The target is a DUF3077 domain-containing protein.

Target sequence: MNNVTTGAVTFANYQLFRVNPGISSEHALNQASMLMACVNKLTLLGETEEDATLVWAAHFLGEMAKAIIDDVNLGGSCACADRQAV

Starting minibinder: SAEERRRLQLESMRNVVGHLLSRAGAAGGRDERRPLAIAIEVYKTEMAKDMGMSAEEAVEVLEELRREALSPEERERYRDELRELVRRLRRALE

A model of the two together, with the target as the first chain:
């Protein structure tokens, strides 16, 4: 049952990608930031090189960054412990 | 601690790279395999910089993660494309 992602992860859902539970929000946001840095480089190179493959690569990384951010927002507030209990 | 932070970073690399590799293997078509390979190499390169790894250390870590995440057939199928892509991206990114 927990193998099914939330609705927020479904767009980026590849059957195996899951934000690991128990990861601190600081670490998760650092990972999202790293993914977006890659997106920025790939979109710039994709435009400069006129290479759509680089834009596609950026798309896949951006999906993962968004899934991480959405998961942090769902569980990163002071209500995180209450949600885990529910 | 620095050791725990490094362990978490490596686990994150495994999770992201493993997911991208799994998606590339399940795509069936060739259109998604190349951009997924690019995504893996750029992410690996950026993570290696963040962790203070040399380029060669990052390649060794990626090879270990590929071995765990890919079937032998998938590894052979993508190997040449990934090598060529890494060469191009390293030149473009300086």

All structures and effects on binding described here are computed rather than measured, with each verdict reflecting how a structure prediction model scores the interface.

## V16P/P35W

With V16P/P35W, the modelled interface deteriorates sharply. In the starting design, binder V16 rests against target M64, and binder P35 sits among target T53, W56, A57 and F60. The mutant cannot be placed reliably on the target. Proline may disrupt the binder's first helix, and tryptophan may overfill the site beneath its second, but the paired substitutions leave the cause unresolved.

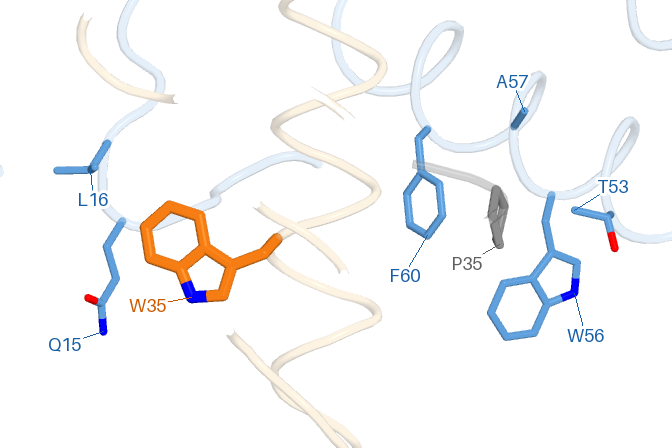
P35W laid onto the earlier pose, with the old side chain gray, the new one orange and target residues, including T53, W56, A57 and F60, blue. In every panel, a dashed line is a polar contact in that particular model; the description keeps to bonds found in a majority of the models.

## A39W

A39W is predicted to be strongly deleterious. The binder's alanine, on helix 2, fits against target A57 and L61, whereas the mutant has no dependable pose. Helices that meet this closely probably leave no room for an indole ring.

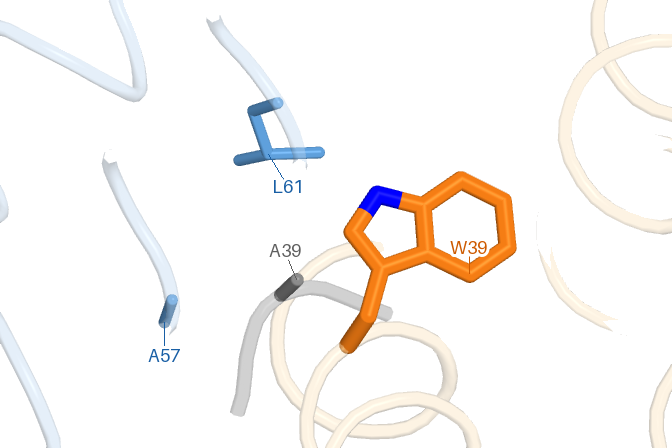
A39W overlaid on the earlier pose, beside target A57 and L61.

## H19M/E32W

The double mutant H19M/E32W underperforms badly in silico. Binder H19 originally touches target F17 and M64, while binder E32 lies against target W56 and F60. Greasier side chains might seem to suit such neighbors, yet no convincing complex emerges. Either substitution could be responsible.

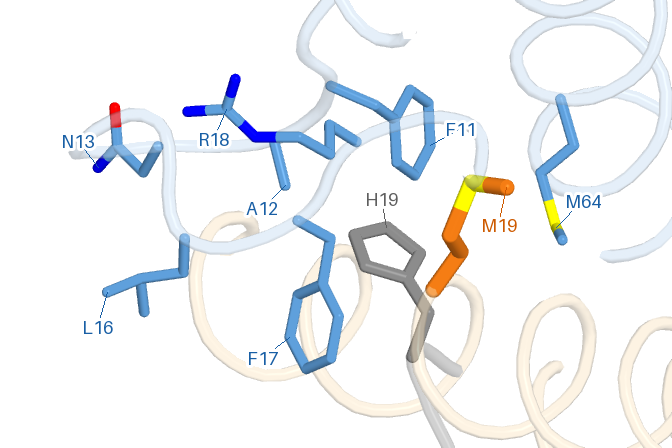
H19M among target residues that include N13, F17 and M64.

## D31E

The modelled interface improves with D31E, and this mutant becomes the working design. The binder's aspartate on helix 2 touches target W56, but the longer glutamate finds no consistent partner. Binder N15 also loses its packing with target F17, as does binder E32 with target F60. These contacts do not explain the gain.

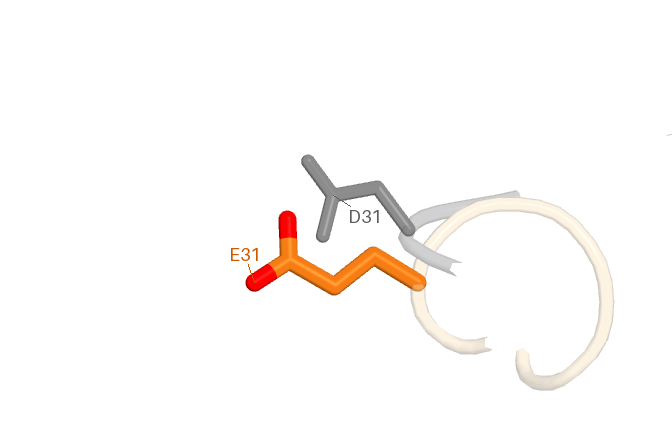
D31E with the old binder laid onto the new pose and no target residue near enough to draw.

## R23L

By the score, R23L is inferior to the working design. Both side chains reach target F60 from binder helix 1, but the pose shifts. Binder L8 leaves target H27, while binder R34 gains a hydrogen bond to target T53 and binder R88 a salt bridge to target E49. The long, charged arginine may support a better overall placement.

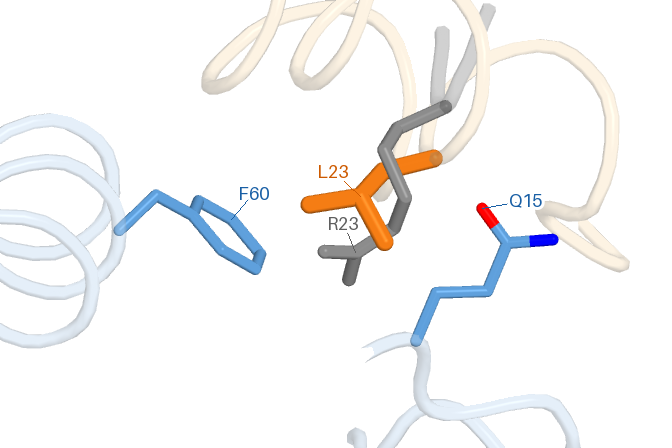
R23L near target Q15 and F60, with the old binder laid onto the new pose.

## E46D

E46D is predicted to be roughly neutral and is not kept. On binder helix 2, aspartate preserves the contact with target C38 and the salt bridge to target K41, although it no longer packs against that lysine. Binder K49 also ceases to sit near the like charge of target K41. A shorter acid appears adequate here.

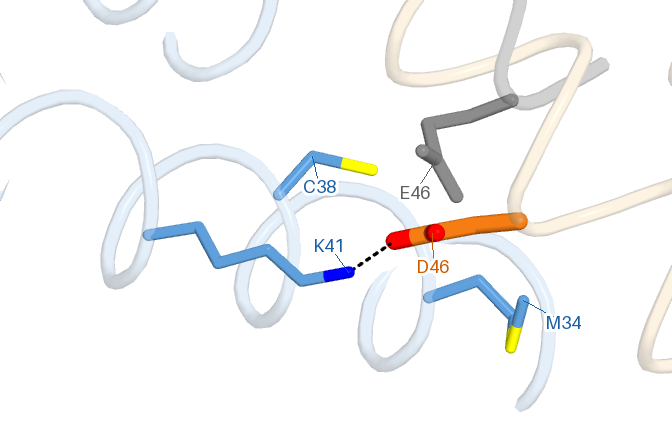
E46D beside target M34, C38 and K41.

## A39M

A39M is computed to be highly unfavorable. The snug fit of the binder's alanine against target A57 and L61 gives way to an uncertain placement. Flexible methionine fares like rigid tryptophan, which suggests that size is the obstacle.

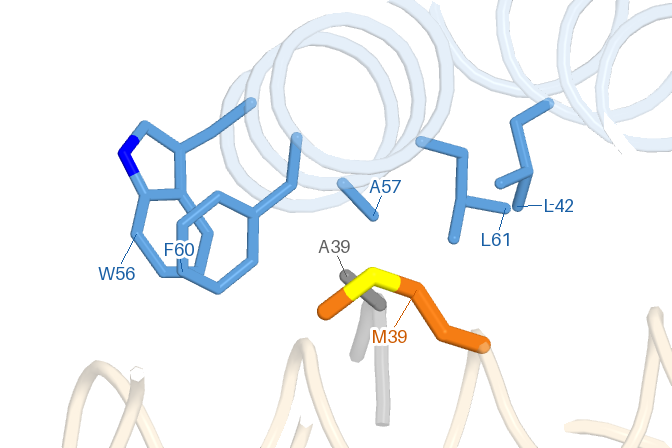
A39M with target L42, W56, A57, F60 and L61.

## H19Y/E46P

Combining H19Y/E46P gives a far inferior design by the score. In the working design, binder H19 meets target N13 and M64, and binder E46 touches target C38 and pairs with target K41. The mutant yields no trustworthy pose. Proline removes the charge and may distort helix 2, though the larger ring at position 19 could also contribute.

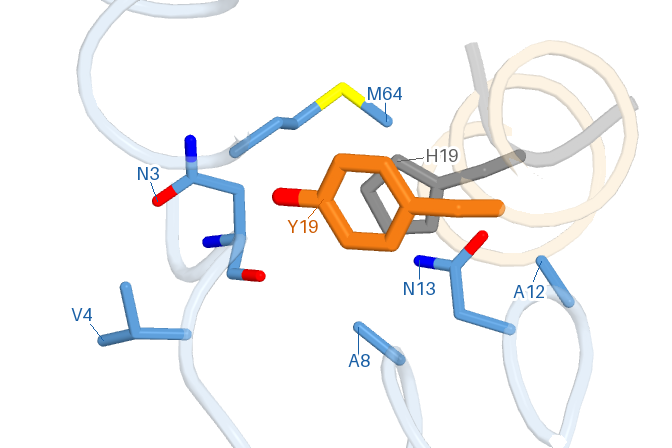
H19Y superimposed on the earlier pose, near target residues including N13 and M64.

## H19N/P35A

H19N/P35A outperforms the working design in silico, and both substitutions are carried forward alongside D31E. Binder N19 keeps the histidine's contact with target M64 and exchanges target N13 for F17. Binder A35 still touches target W56 and F60 but lacks the proline's contacts with T53 and A57. Nearby, binder E31 gains a hydrogen bond to target T53, and binder E32 settles against target W56. Smaller side chains may let the helices seat better, but neither substitution can be credited alone.

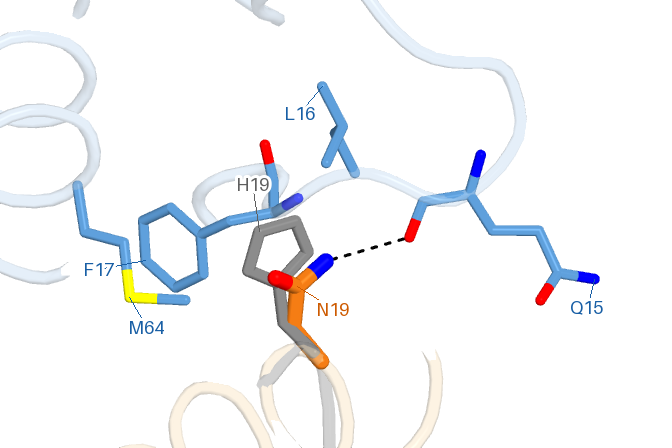
H19N with target Q15, L16, F17 and M64, the old binder laid onto the new pose.

## E3R

The charge reversal E3R is predicted to be deleterious. Neither side chain, near the start of binder helix 1, engages the target consistently. Elsewhere, binder R34 gains interactions with target D51 and T53, while binder I38 loses touch with T53. The contacts offer no clear reason for the decline.

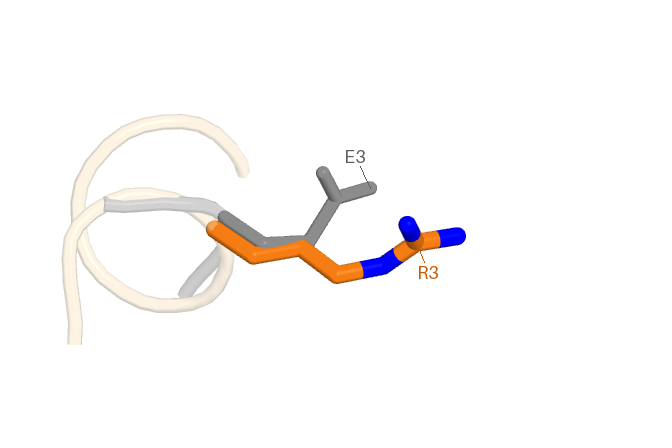
E3R, with no target residue close enough to show.

## M47A

The modelled interface deteriorates with M47A. Methionine on binder helix 2 spans target Q31 and M34, whereas alanine reaches only M34. New interactions, including a hydrogen bond from binder Q9 to target Q31 and a salt bridge from binder R34 to target D51, apparently fail to make up for the lost packing.

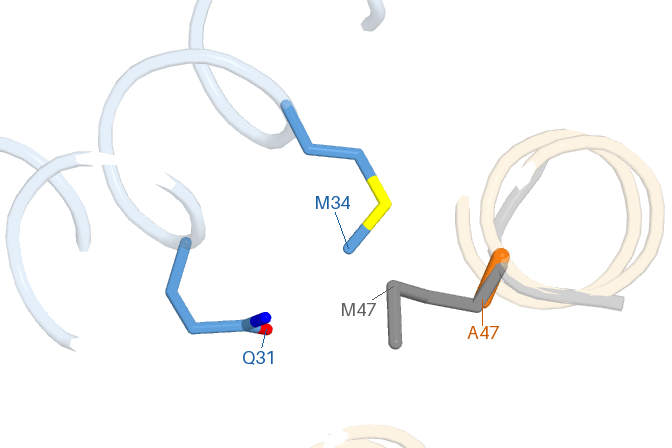
M47A next to target Q31 and M34.

## Y43K

Y43K underperforms by a wide margin in silico. The tyrosine on binder helix 2 forms a hydrogen bond with target Q31 and lies against target L35 and C38. With lysine, the model cannot settle on a binding mode, plausibly because a charge replaces the ring in a largely nonpolar site.

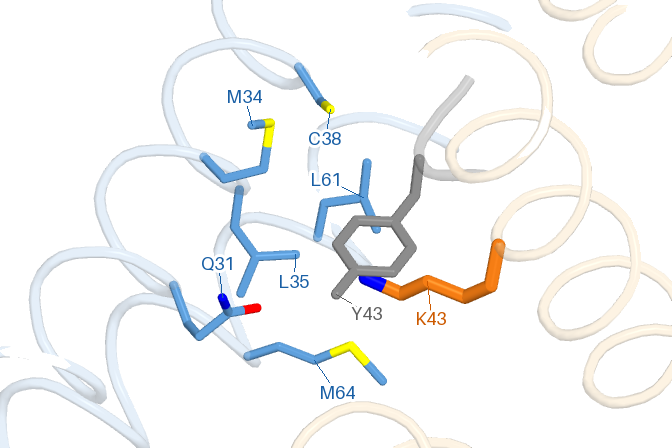
Y43K laid onto the earlier pose, with target residues including Q31, L35 and C38.

## E46I

E46I is computed to be unfavorable. The binder's isoleucine still touches target C38 but gives up both packing and the salt bridge with target K41. Among other changes, binder V16 loses target F17 and binder I38 loses target T53. Since aspartate is tolerated at position 46, negative charge seems to matter more than length.

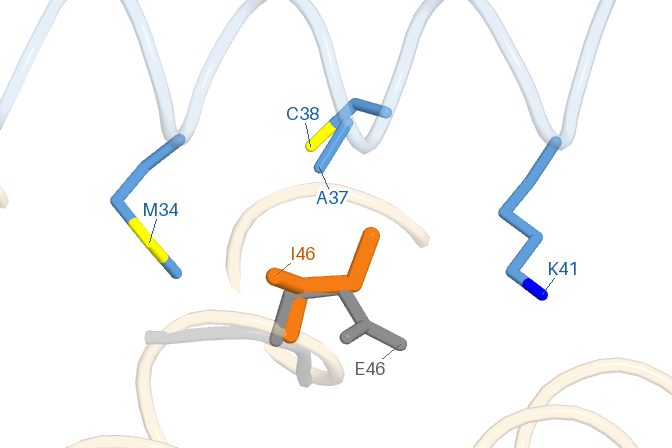
E46I alongside target M34, A37, C38 and K41.

## Y43V

The Y43V mutant is inferior by the score. The binder's valine touches target L61, but the tyrosine's hydrogen bond to target Q31 and its packing with L35 and C38 disappear. The setback is milder than with lysine, suggesting that a small hydrophobic residue suits the site's chemistry but fills it incompletely.

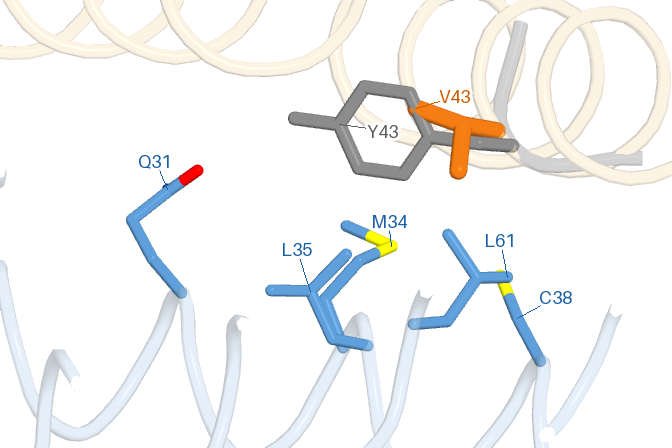
Y43V amid target Q31, M34, L35, C38 and L61.

## A35Y

With A35Y, the modelled interface deteriorates severely. The binder's alanine nestles against target W56 and F60, while the tyrosine mutant has no reliable pose. Those target rings probably leave too little space for another, a reading consistent with the earlier double mutant containing P35W.

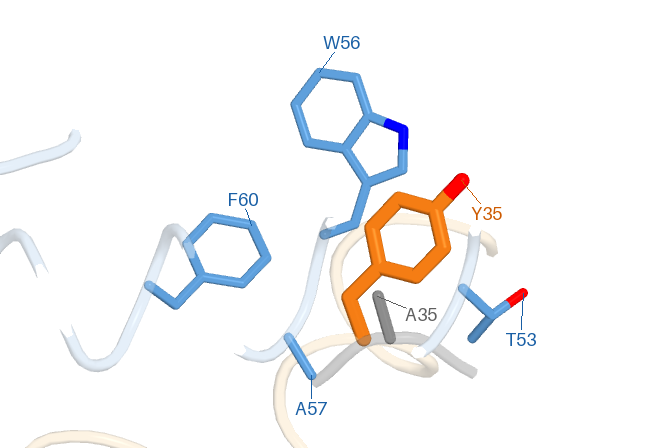
A35Y with target T53, W56, A57 and F60.

## K44M

K44M is predicted to be beneficial and joins the working design. Neither side chain on binder helix 2 makes a lasting target contact, so the effect is presumably indirect. Binder R34 gains a salt bridge to target D51, plus a hydrogen bond and packing with target T53, and binder K49 no longer lies near the like-charged target K41. Meanwhile, binder I38 loses target T53 and binder R88 loses its salt bridge to target D51. Reduced repulsion might help, but the same R34 and K49 changes accompany the unfavorable E46I, so the cause remains uncertain.

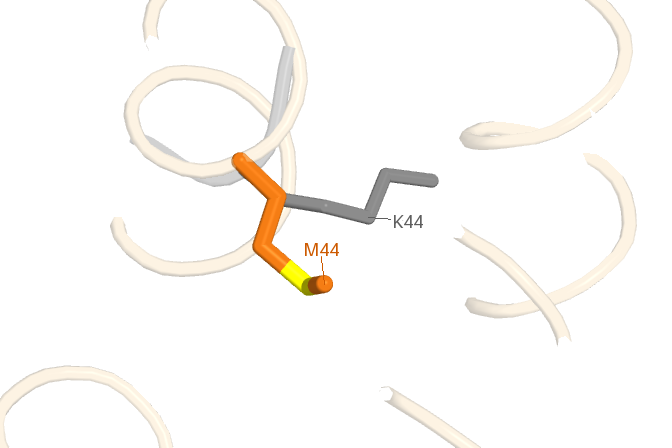
K44M, with no target residue within drawing range.

## The resulting design

The best design overall carries H19N/D31E/P35A/K44M. It is far superior to the starting design by the score, and its interface is predicted with confidence.

Final sequence: SAEERRRLQLESMRNVVGNLLSRAGAAGGREERRALAIAIEVYMTEMAKDMGMSAEEAVEVLEELRREALSPEERERYRDELRELVRRLRRALE

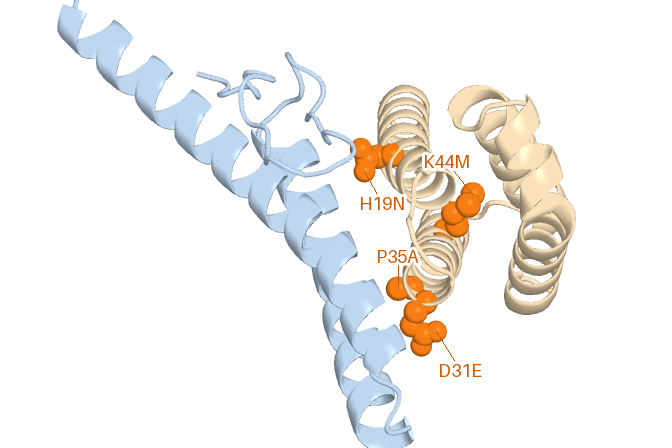
The final complex, with the target pale blue, the binder pale orange and the side chains of H19N/D31E/P35A/K44M as orange spheres.

## What this target wants from a binder

The predictions favor two helices laid closely over a mostly hydrophobic surface. On binder helix 2, small residues suit positions 35 and 39, which face target W56, A57, F60 and L61, with binder L36, I38 and V42 adding nonpolar packing. Farther along, the preferred side chains are larger: binder Y43 combines ring packing with a hydrogen bond to target Q31, and binder M47 covers target M34. Binder position 46 does best with an acid that pairs with target K41.

On helix 1, binder V16 and L20 cover target M64. In the final model, the compact, polar binder N19 forms hydrogen bonds to the backbone of target Q15 and L16. Salt bridges link binder R23 to target E63 and, from helix 2, binder R34 to target D51. Glutamate at binder position 31 and methionine at 44 are also favored, for less evident reasons.

The predictions argue against bulk at binder positions 35 and 39, replacing Y43 with a small or positively charged residue, trimming M47 to alanine, and exchanging the charges at 23 and 46 for hydrophobic side chains. New prolines within the contacting helices also look risky, although that evidence comes only from double mutants.